# Nanobody mutations at the surface of a DUF1488 protein

The target is a DUF1488 domain-containing protein from Pseudomonadota.

Target sequence: MNTYRYTFAAACPGNGEQIIYSLELQNADMVRVEHIKTACALHREGFQEHIAQDLHSRFGGRLTLRAMHHGVEIETVLGAIQP

Starting nanobody, numbered sequentially rather than by an antibody scheme: QVQLQESGGGLVMTGGSLRLSCAVSGRTDDVFIMAWFRQAPGKEREFVSGMYWNTGNTYSADSVKDRFTISRDKTKNTVYLQMNSLKPEDTAVYYCAAKDILSPDEKEDPEGYDYWGQGTQVTVSS

Modelled complex:
Amino acid sequence: MNTYRYTFAAACPGNGEQIIYSLELQNADMVRVEHIKTACALHREGFQEHIAQDLHSRFGGRLTLRAMHHGVEIETVLGAIQP
Amino acid sequence: QVQLQESGGGLVMTGGSLRLSCAVSGRTDDVFIMAWFRQAPGKEREFVSGMYWNTGNTYSADSVKDRFTISRDKTKNTVYLQMNSLKPEDTAVYYCAAKDILSPDEKEDPEGYDYWGQGTQVTVSS
Repeated sequence: MNTYRYTFAAACPGNGEQIIYSLELQNADMVRVEHIKTACALHREGFQEHIAQDLHSRFGGRLTLRAMHHGVEIETVLGAIQP
Repeated sequence: QVQLQESGGGLVMTGGSLRLSCAVSGRTDDVFIMAWFRQAPGKEREFVSGMYWNTGNTYSADSVKDRFTISRDKTKNTVYLQMNSLKPEDTAVYYCAAKDILSPDEKEDPEGYDYWGQGTQVTVSS
């Protein structure tokens, strides 16, 4: 099982602010790092929940997406890892 | 790089069942979504049922969701469409399609699909 970590930016649809996202992906299957980079780059603008749902749909596994929104840190967690 | 081959089409009576298969080969780790589309004579290609390759989550068009089930056998790299309670309006060429893992999440638009099979005819008679 690998843990993949990646940082990218996307604009908030509501106010245009650039938000810095920290992605953590845990998967039992091998995931190609170029897929992670390019799929994240598709999100030039979006709400955090929608970005997380899209990335989880592509890669599966357990996905954690964190970002600071106007002083409030939001962590979105999708999926689970079975022992 | 991904190749798709449908099979299992044919003639069936109203109320009958049919299972379509789609063999998937090539770089299957490039696949985001597998889907079935259909095209009746004189009509545009329409979405039938789809599956996210890596999560297994499925979705279907409202017109078929109670009767058709998409599934997959990962060990055989094969996608299935189980069609039950068939009606004459289900008569069409059925296509297996795959969306690349790098394509936008646009799951019901045939223009968004990167790989297509040749199609298999399904004919439902009275």

All structures and effects here are computed, with each verdict coming from a score for the predicted interface instead of an experiment.

## CDR1 and CDR2

Step 1 makes R27N+Y52I in the nanobody. R27 in CDR1 sits near the like-charged target R32, and Y52 in CDR2 packs against target S57. The variant is inferior by the score to the parent, meaning the best design so far. I52 still meets target S57, but N27 has no steady contact and binder D30 loses its hydrogen bond to target H35. Removing an apparent repulsion is not enough here, perhaps because CDR1 shifts.

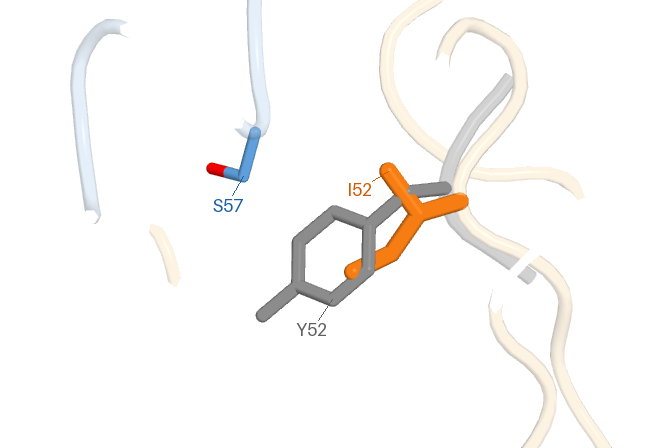
Y52I beside target S57, with the old side chain gray, the new one orange and target residues blue. These views use one predicted model apiece and draw its polar contacts as dashes; the description keeps to bonds found in a majority of the models.

Step 2 is M34L+N54R. M34 has no steady target contact, while N54 hydrogen-bonds to the backbone of target R58 and rests on target F59. The score is about level, so the parent stays. L34 also makes no steady contact. R54 reaches the backbone of target M30 and packs against target R58 and F59, apparently trading one hydrogen bond for another.

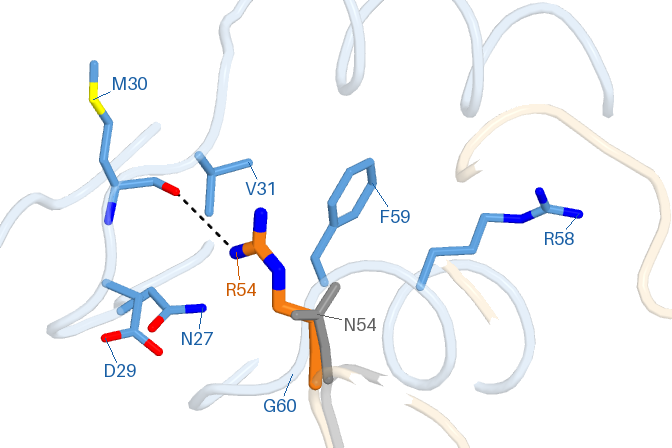
N54R among target M30, R58, F59 and their neighbors.

Step 3, D29L+D30E, changes two CDR1 aspartates that form salt bridges with target R32. D30 also hydrogen-bonds to target H35. By the score this is far inferior, and the model cannot place the nanobody reliably. Leucine cannot pair with arginine and glutamate moves the remaining charge outward, but either explanation is a guess without a dependable structure.

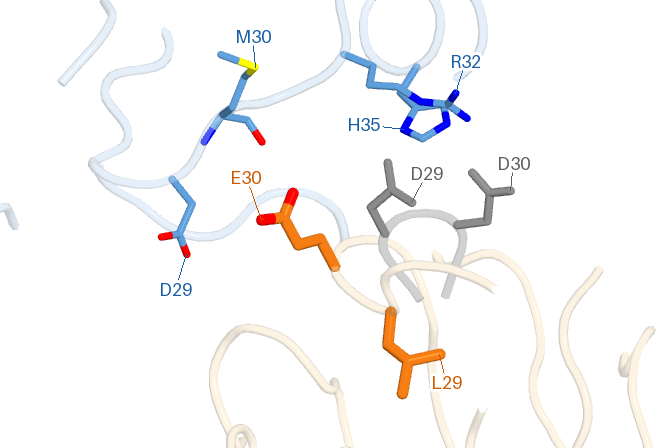
D29L+D30E overlaid on the parent's pose, near target R32 and H35.

Step 4 tries R27I+N54G, replacing the arginine near target R32 and the asparagine that touches target R58 and F59. The result is greatly inferior, again with an uncertain placement. Glycine has no side chain to hydrogen-bond or pack with, which is a plausible cost, though R27I could contribute too.

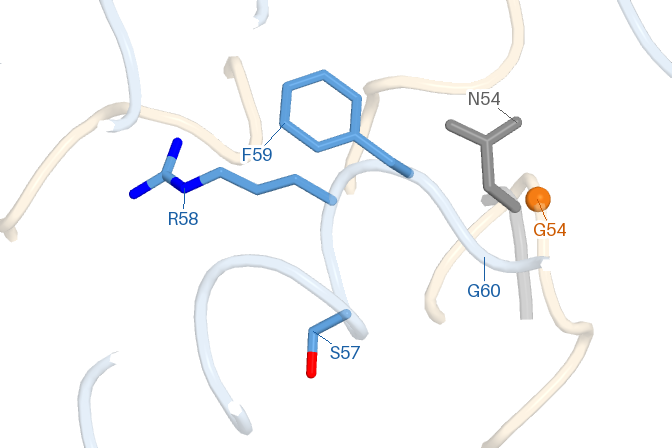
N54G overlaid on the parent's pose, beside target S57, R58, F59 and G60.

## CDR3 and the target helices

Step 5 is L102P+K107R, both in CDR3. L102 lies against the helix carrying target H35 and T38, and K107 has no steady contact. The score rates the pair far inferior, and no trustworthy complex emerges. Proline is the likelier cause, since it shortens a contacting side chain and constrains the loop, whereas K107R keeps the charge.

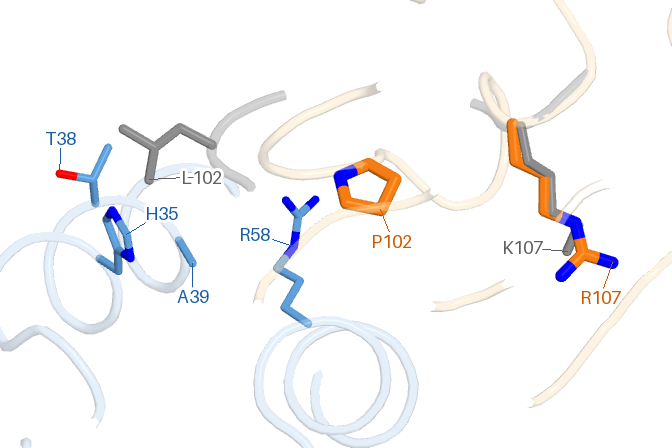
L102P+K107R overlaid on the parent's pose, with target H35, T38, A39 and R58.

Step 6, F32N+L102D, replaces the CDR1 ring that packs against target S57 and R58, along with the leucine on target H35 and T38. This variant is also inferior by a wide margin, with no reliable binding mode. Both sites exchange hydrophobic bulk for a small polar group, which probably packs poorly and costs more to strip of water.

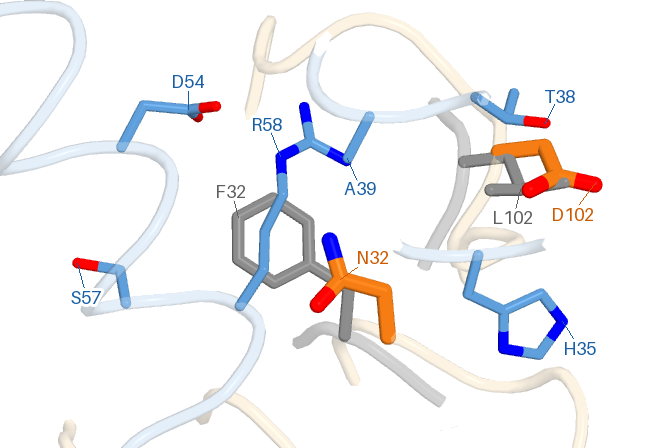
F32N+L102D with target H35, T38, S57 and R58.

## Around target R32 and F59

Step 7 makes D29S+D30G, removing both acids that pair with target R32, including the one bonded to target H35. The score is essentially unchanged, and the parent is kept. S29 only grazes those two residues, and G30 just brushes target H35. The salt bridges therefore look dispensable in this combination, so their loss alone is a poor explanation for step 3.

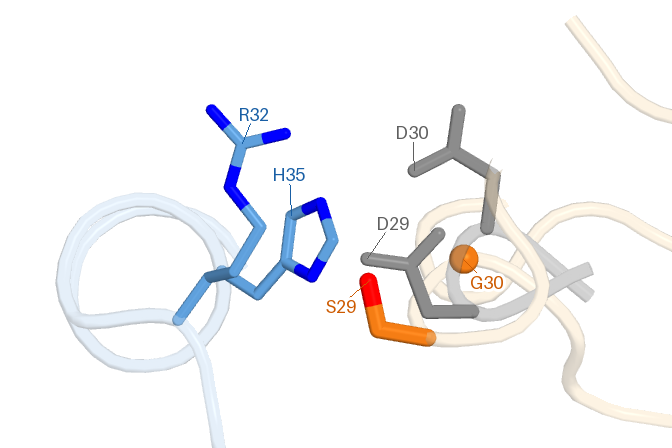
D29S+D30G beside target R32 and H35.

Step 8 is N54R+S103K. N54 touches target R58 and F59, and S103 in CDR3 makes a backbone hydrogen bond to target R58. The variant roughly ties with the parent and is not carried forward. R54 again bonds to the target M30 backbone and packs on target R58 and F59, though binder D30 loses its bond to target H35. K103 retains the backbone bond, which needs no particular side chain.

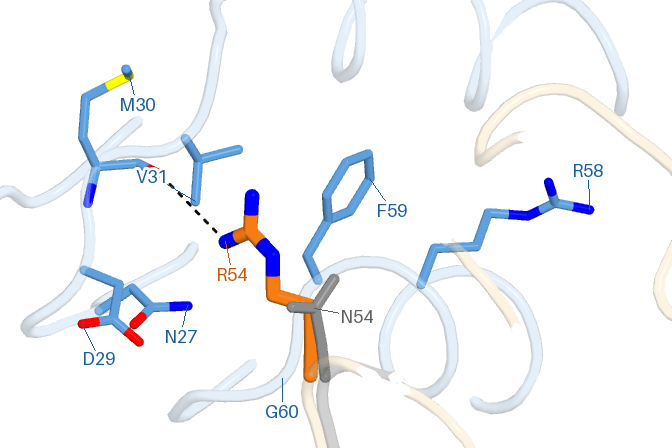
N54R with target M30, R58, F59 and surrounding residues.

Step 9, D29S+N54T, alters one salt bridge partner of target R32 and the asparagine resting on target F59. It comes out far inferior by the score. S29 makes only faint contacts, and binder D30 loses its bond to target H35. T54 hydrogen-bonds to the backbone of target S57 and R58 but no longer packs on target F59. Since D29S was tolerated in step 7, that lost packing is a reasonable suspect, although the partner mutation differs.

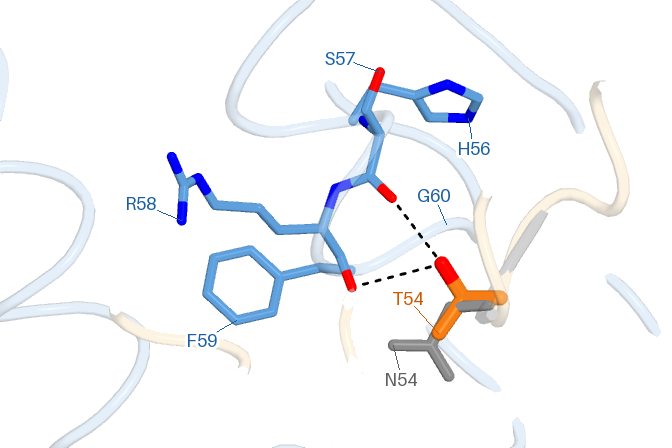
N54T beside the target stretch from H56 to G60.

Step 10 is D29S+N54E, changing the same contacts with target R32, R58 and F59. It is inferior to the parent, though less severely than step 9. E54 packs against target R58 and F59, but lacks the hydrogen bond and brings negative charge near target D29. Binder D30 loses its bond to target H35, and binder T55 leaves target S57. Glutamate may recover packing at the price of repulsion.

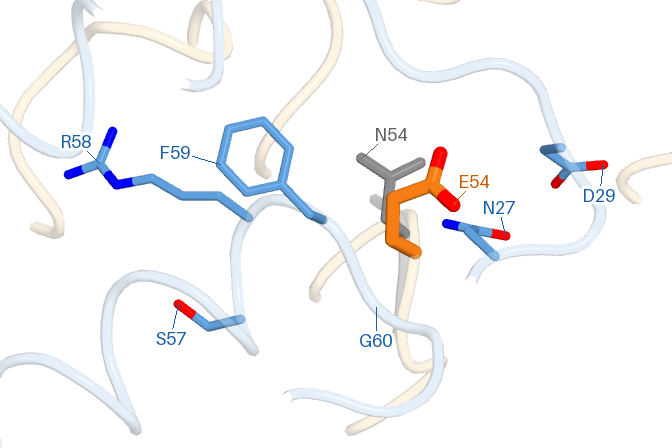
N54E near target D29, R58 and F59.

Step 11 makes D29E+Y52R, at the aspartate paired with target R32 and the tyrosine against target S57. The score finds this superior, and it becomes the parent. E29 keeps the salt bridge and adds packing against target M30 and R32, while R52 still meets target S57. Binder R27 now packs on target R32 too, and binder D30 is left with only faint contacts. Glutamate's extra methylene plausibly improves the fit, but Y52R may share the credit.

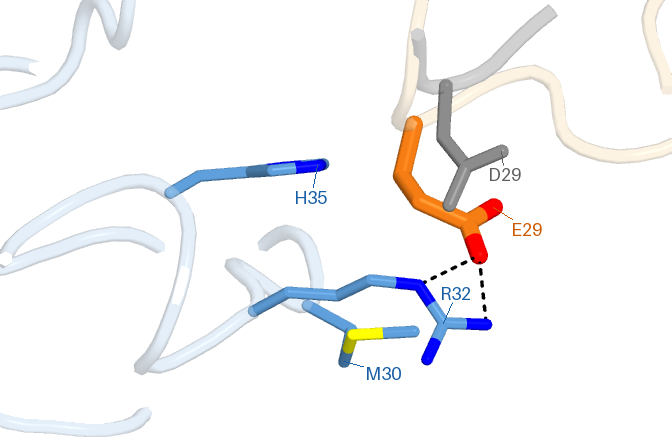
D29E with target M30, R32 and H35.

## Both flanks of the interface

Step 12 is F32Y+S103W. F32 packs against target S57 and R58, and S103 holds the backbone bond to target R58. The pair is inferior by the score. Y32 keeps its packing and adds a hydrogen bond to target S57, W103 keeps the backbone bond, and binder D105 is no longer near the like-charged target D54. These contacts do not explain the drop, though tryptophan's bulk might disturb CDR3.

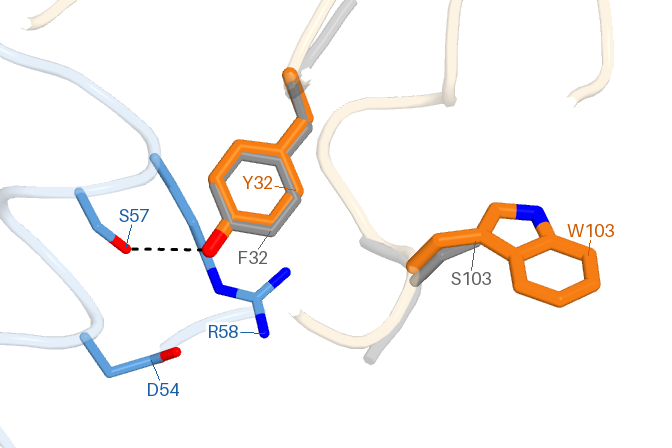
F32Y+S103W beside target D54, S57 and R58.

Step 13 tries E29Y+D30Q. E29 packs on target M30 and pairs with target R32, while D30 only skims target R32 and H35. The variant is inferior to the parent. Y29 covers target M30, R32 and H35 without a salt bridge, Q30 grazes target H35, and binder R27 stops packing on target R32. Broader packing seems not to replace glutamate's combination of reach and charge.

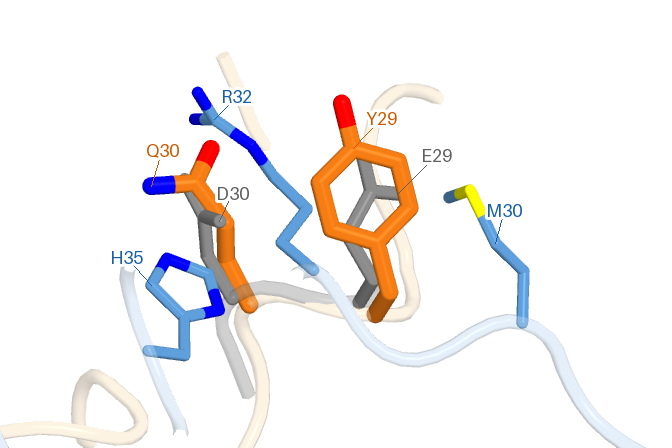
E29Y+D30Q with target M30, R32 and H35.

Step 14, R27P+N54L, replaces the arginine lying against target R32 and the asparagine on target R58 and F59. The score marks it inferior. P27 has no steady contact, and L54 packs on target D29 and F59 without a hydrogen bond. Binder D30 regains its salt bridge to target R32. Position 54 may need a hydrogen bond as well as packing, although proline in CDR1 could also be responsible.

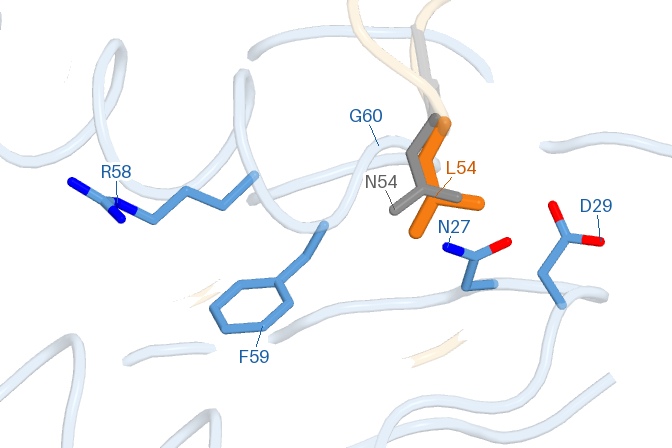
N54L near target D29, R58 and F59.

Step 15 is R27K+D105Y. R27 packs against target R32, and D105 in CDR3 sits near target D54, so both face like charges. The outcome is far inferior by the score. K27 remains near target R32 without packing, and Y105 scarcely reaches target D54 and R58. Binder E29 loses its contact with target M30, and binder L102 loses one with target A39. Both loops appear to sit less snugly, perhaps outweighing any relief of repulsion.

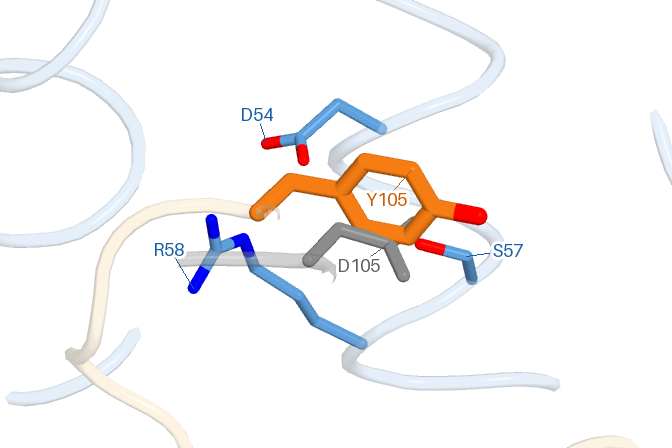
D105Y beside target D54, S57 and R58.

Step 16 makes F32I+S103G, changing the ring on target S57 and R58 and the serine whose backbone bonds to target R58. This is heavily inferior, and the predicted placement becomes unreliable. Isoleucine is hydrophobic but lacks a flat face, and glycine may loosen CDR3, so either could undermine the contacts around target R58.

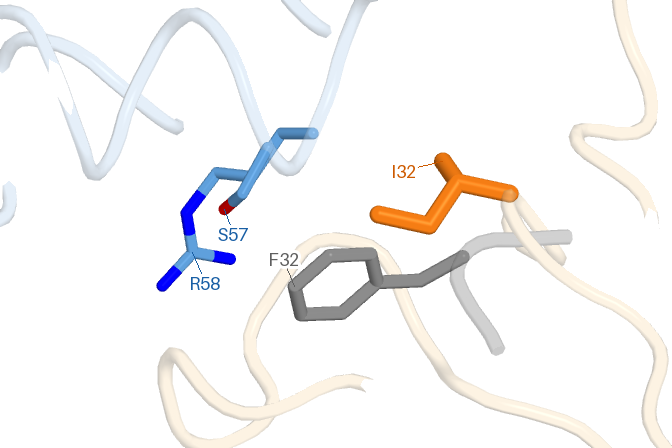
F32I beside target S57 and R58.

Step 17 is R52K+N54R in CDR2. R52 rests on target S57, while N54 bonds to the target R58 backbone and packs on target F59. By the score the pair is superior, making it the new parent. K52 keeps the contact with target S57, and R54 bonds to the target M30 backbone while staying on target F59. N54R appeared in two ties earlier, so the gain may depend on lysine at 52 or on the presence of E29. The contacts cannot separate these possibilities.

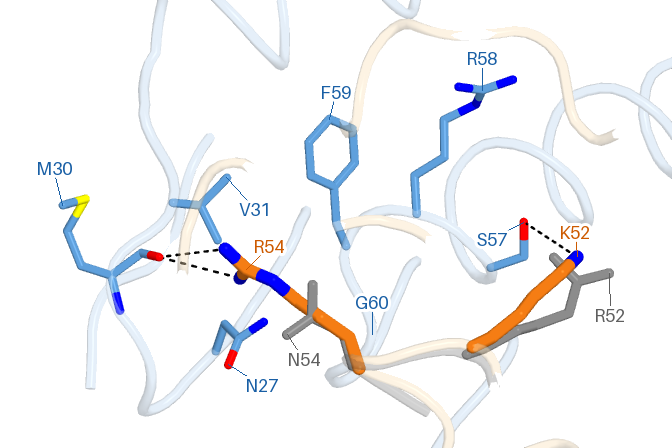
R52K+N54R with target M30, S57, R58 and F59.

Step 18 tries D30N+S103D. D30 lightly touches target R32 and H35, and S103 makes its backbone bond to target R58. The score puts this far inferior to the parent. N30 grazes target H35, D103 keeps the backbone bond, and binder D105 is no longer close to target D54. Such small contact changes leave the drop unexplained, though another acid near binder D105 might reshape CDR3.

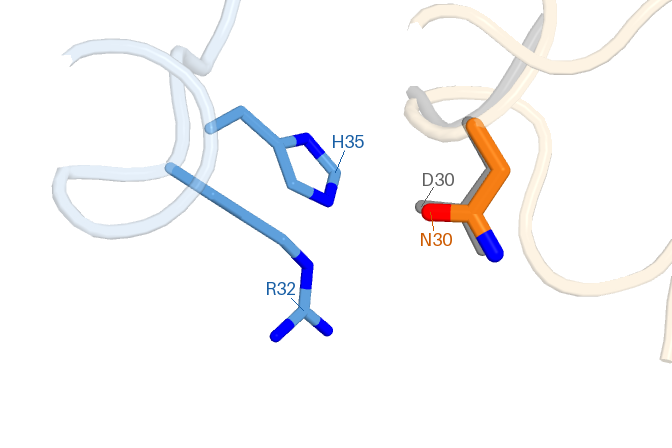
D30N beside target R32 and H35.

Step 19 is L102R+P104K. L102 packs against target H35, T38 and A39, while P104 just brushes target R58. The variant is inferior by the score. R102 keeps target H35 and T38 but loses A39, K104 grazes target L42 and R58, and binder D30 gains a hydrogen bond to target H35. Arginine's long stem may only partly imitate leucine, and losing proline may relax the loop.

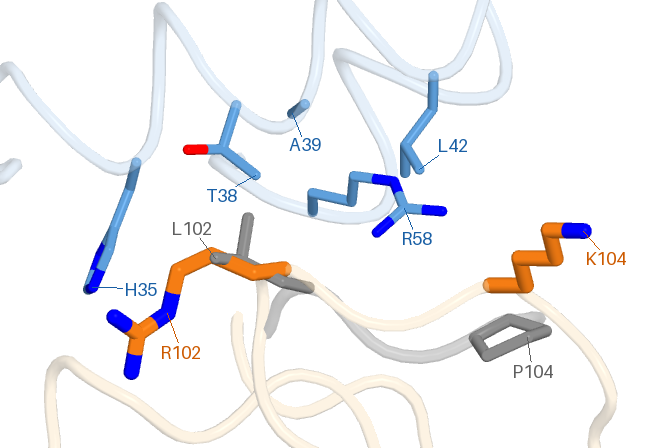
L102R+P104K with target H35, T38, A39, L42 and R58.

## The whole interface

The best design comes from step 17 and carries D29E+Y52K+N54R relative to the start. It is superior to the start by the score, and its interface is predicted with confidence.

Final sequence: QVQLQESGGGLVMTGGSLRLSCAVSGRTEDVFIMAWFRQAPGKEREFVSGMKWRTGNTYSADSVKDRFTISRDKTKNTVYLQMNSLKPEDTAVYYCAAKDILSPDEKEDPEGYDYWGQGTQVTVSS

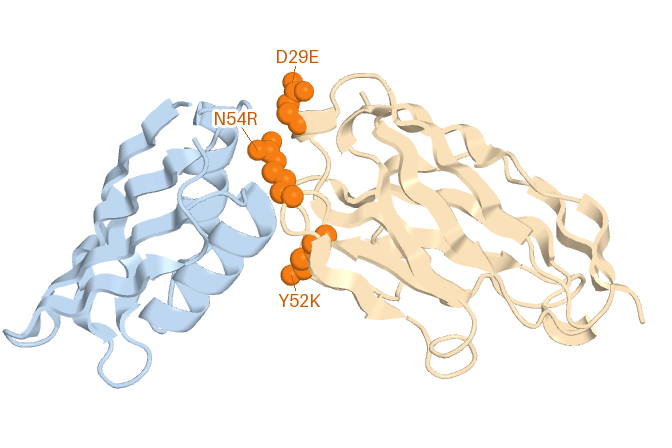
The final complex, with the target pale blue, the nanobody pale orange and side chains that differ from the start as orange spheres.

The predictions favor a central set of contacts around target S57, R58 and F59. Binder F32 lays an aromatic ring against the first two, and binder I101 packs on target H35, R58 and F59. Binder I101 and S103 both make backbone hydrogen bonds to target R58. Next to them, binder L102 supplies a branched hydrophobic side chain for target H35, T38 and A39. Every variant that replaced binder F32 or L102 was inferior, although each carried a second mutation.

In CDR2, the predictions favor a residue at 54 that both packs on target F59 and hydrogen-bonds to the target backbone, as asparagine and arginine do. The preferred pairing is R54 with K52, whose long side chain rests on target S57. In CDR1, they favor glutamate at 29 to reach target M30 while pairing with target R32. Binder T55 on target H56 and S57, and the salt bridge from framework K74 to target D29, complete the site, though like I101 these positions were never varied.

The predictions argue against proline or charge at binder 102, non-aromatic residues at 32, and glycine, threonine, glutamate or leucine at 54. At 103, serine and lysine are tolerated, while tryptophan, glycine and aspartate appear only in inferior variants. They also favor leaving binder R27 and D105 in place despite the like charges nearby, since no variant that replaced either matched its parent.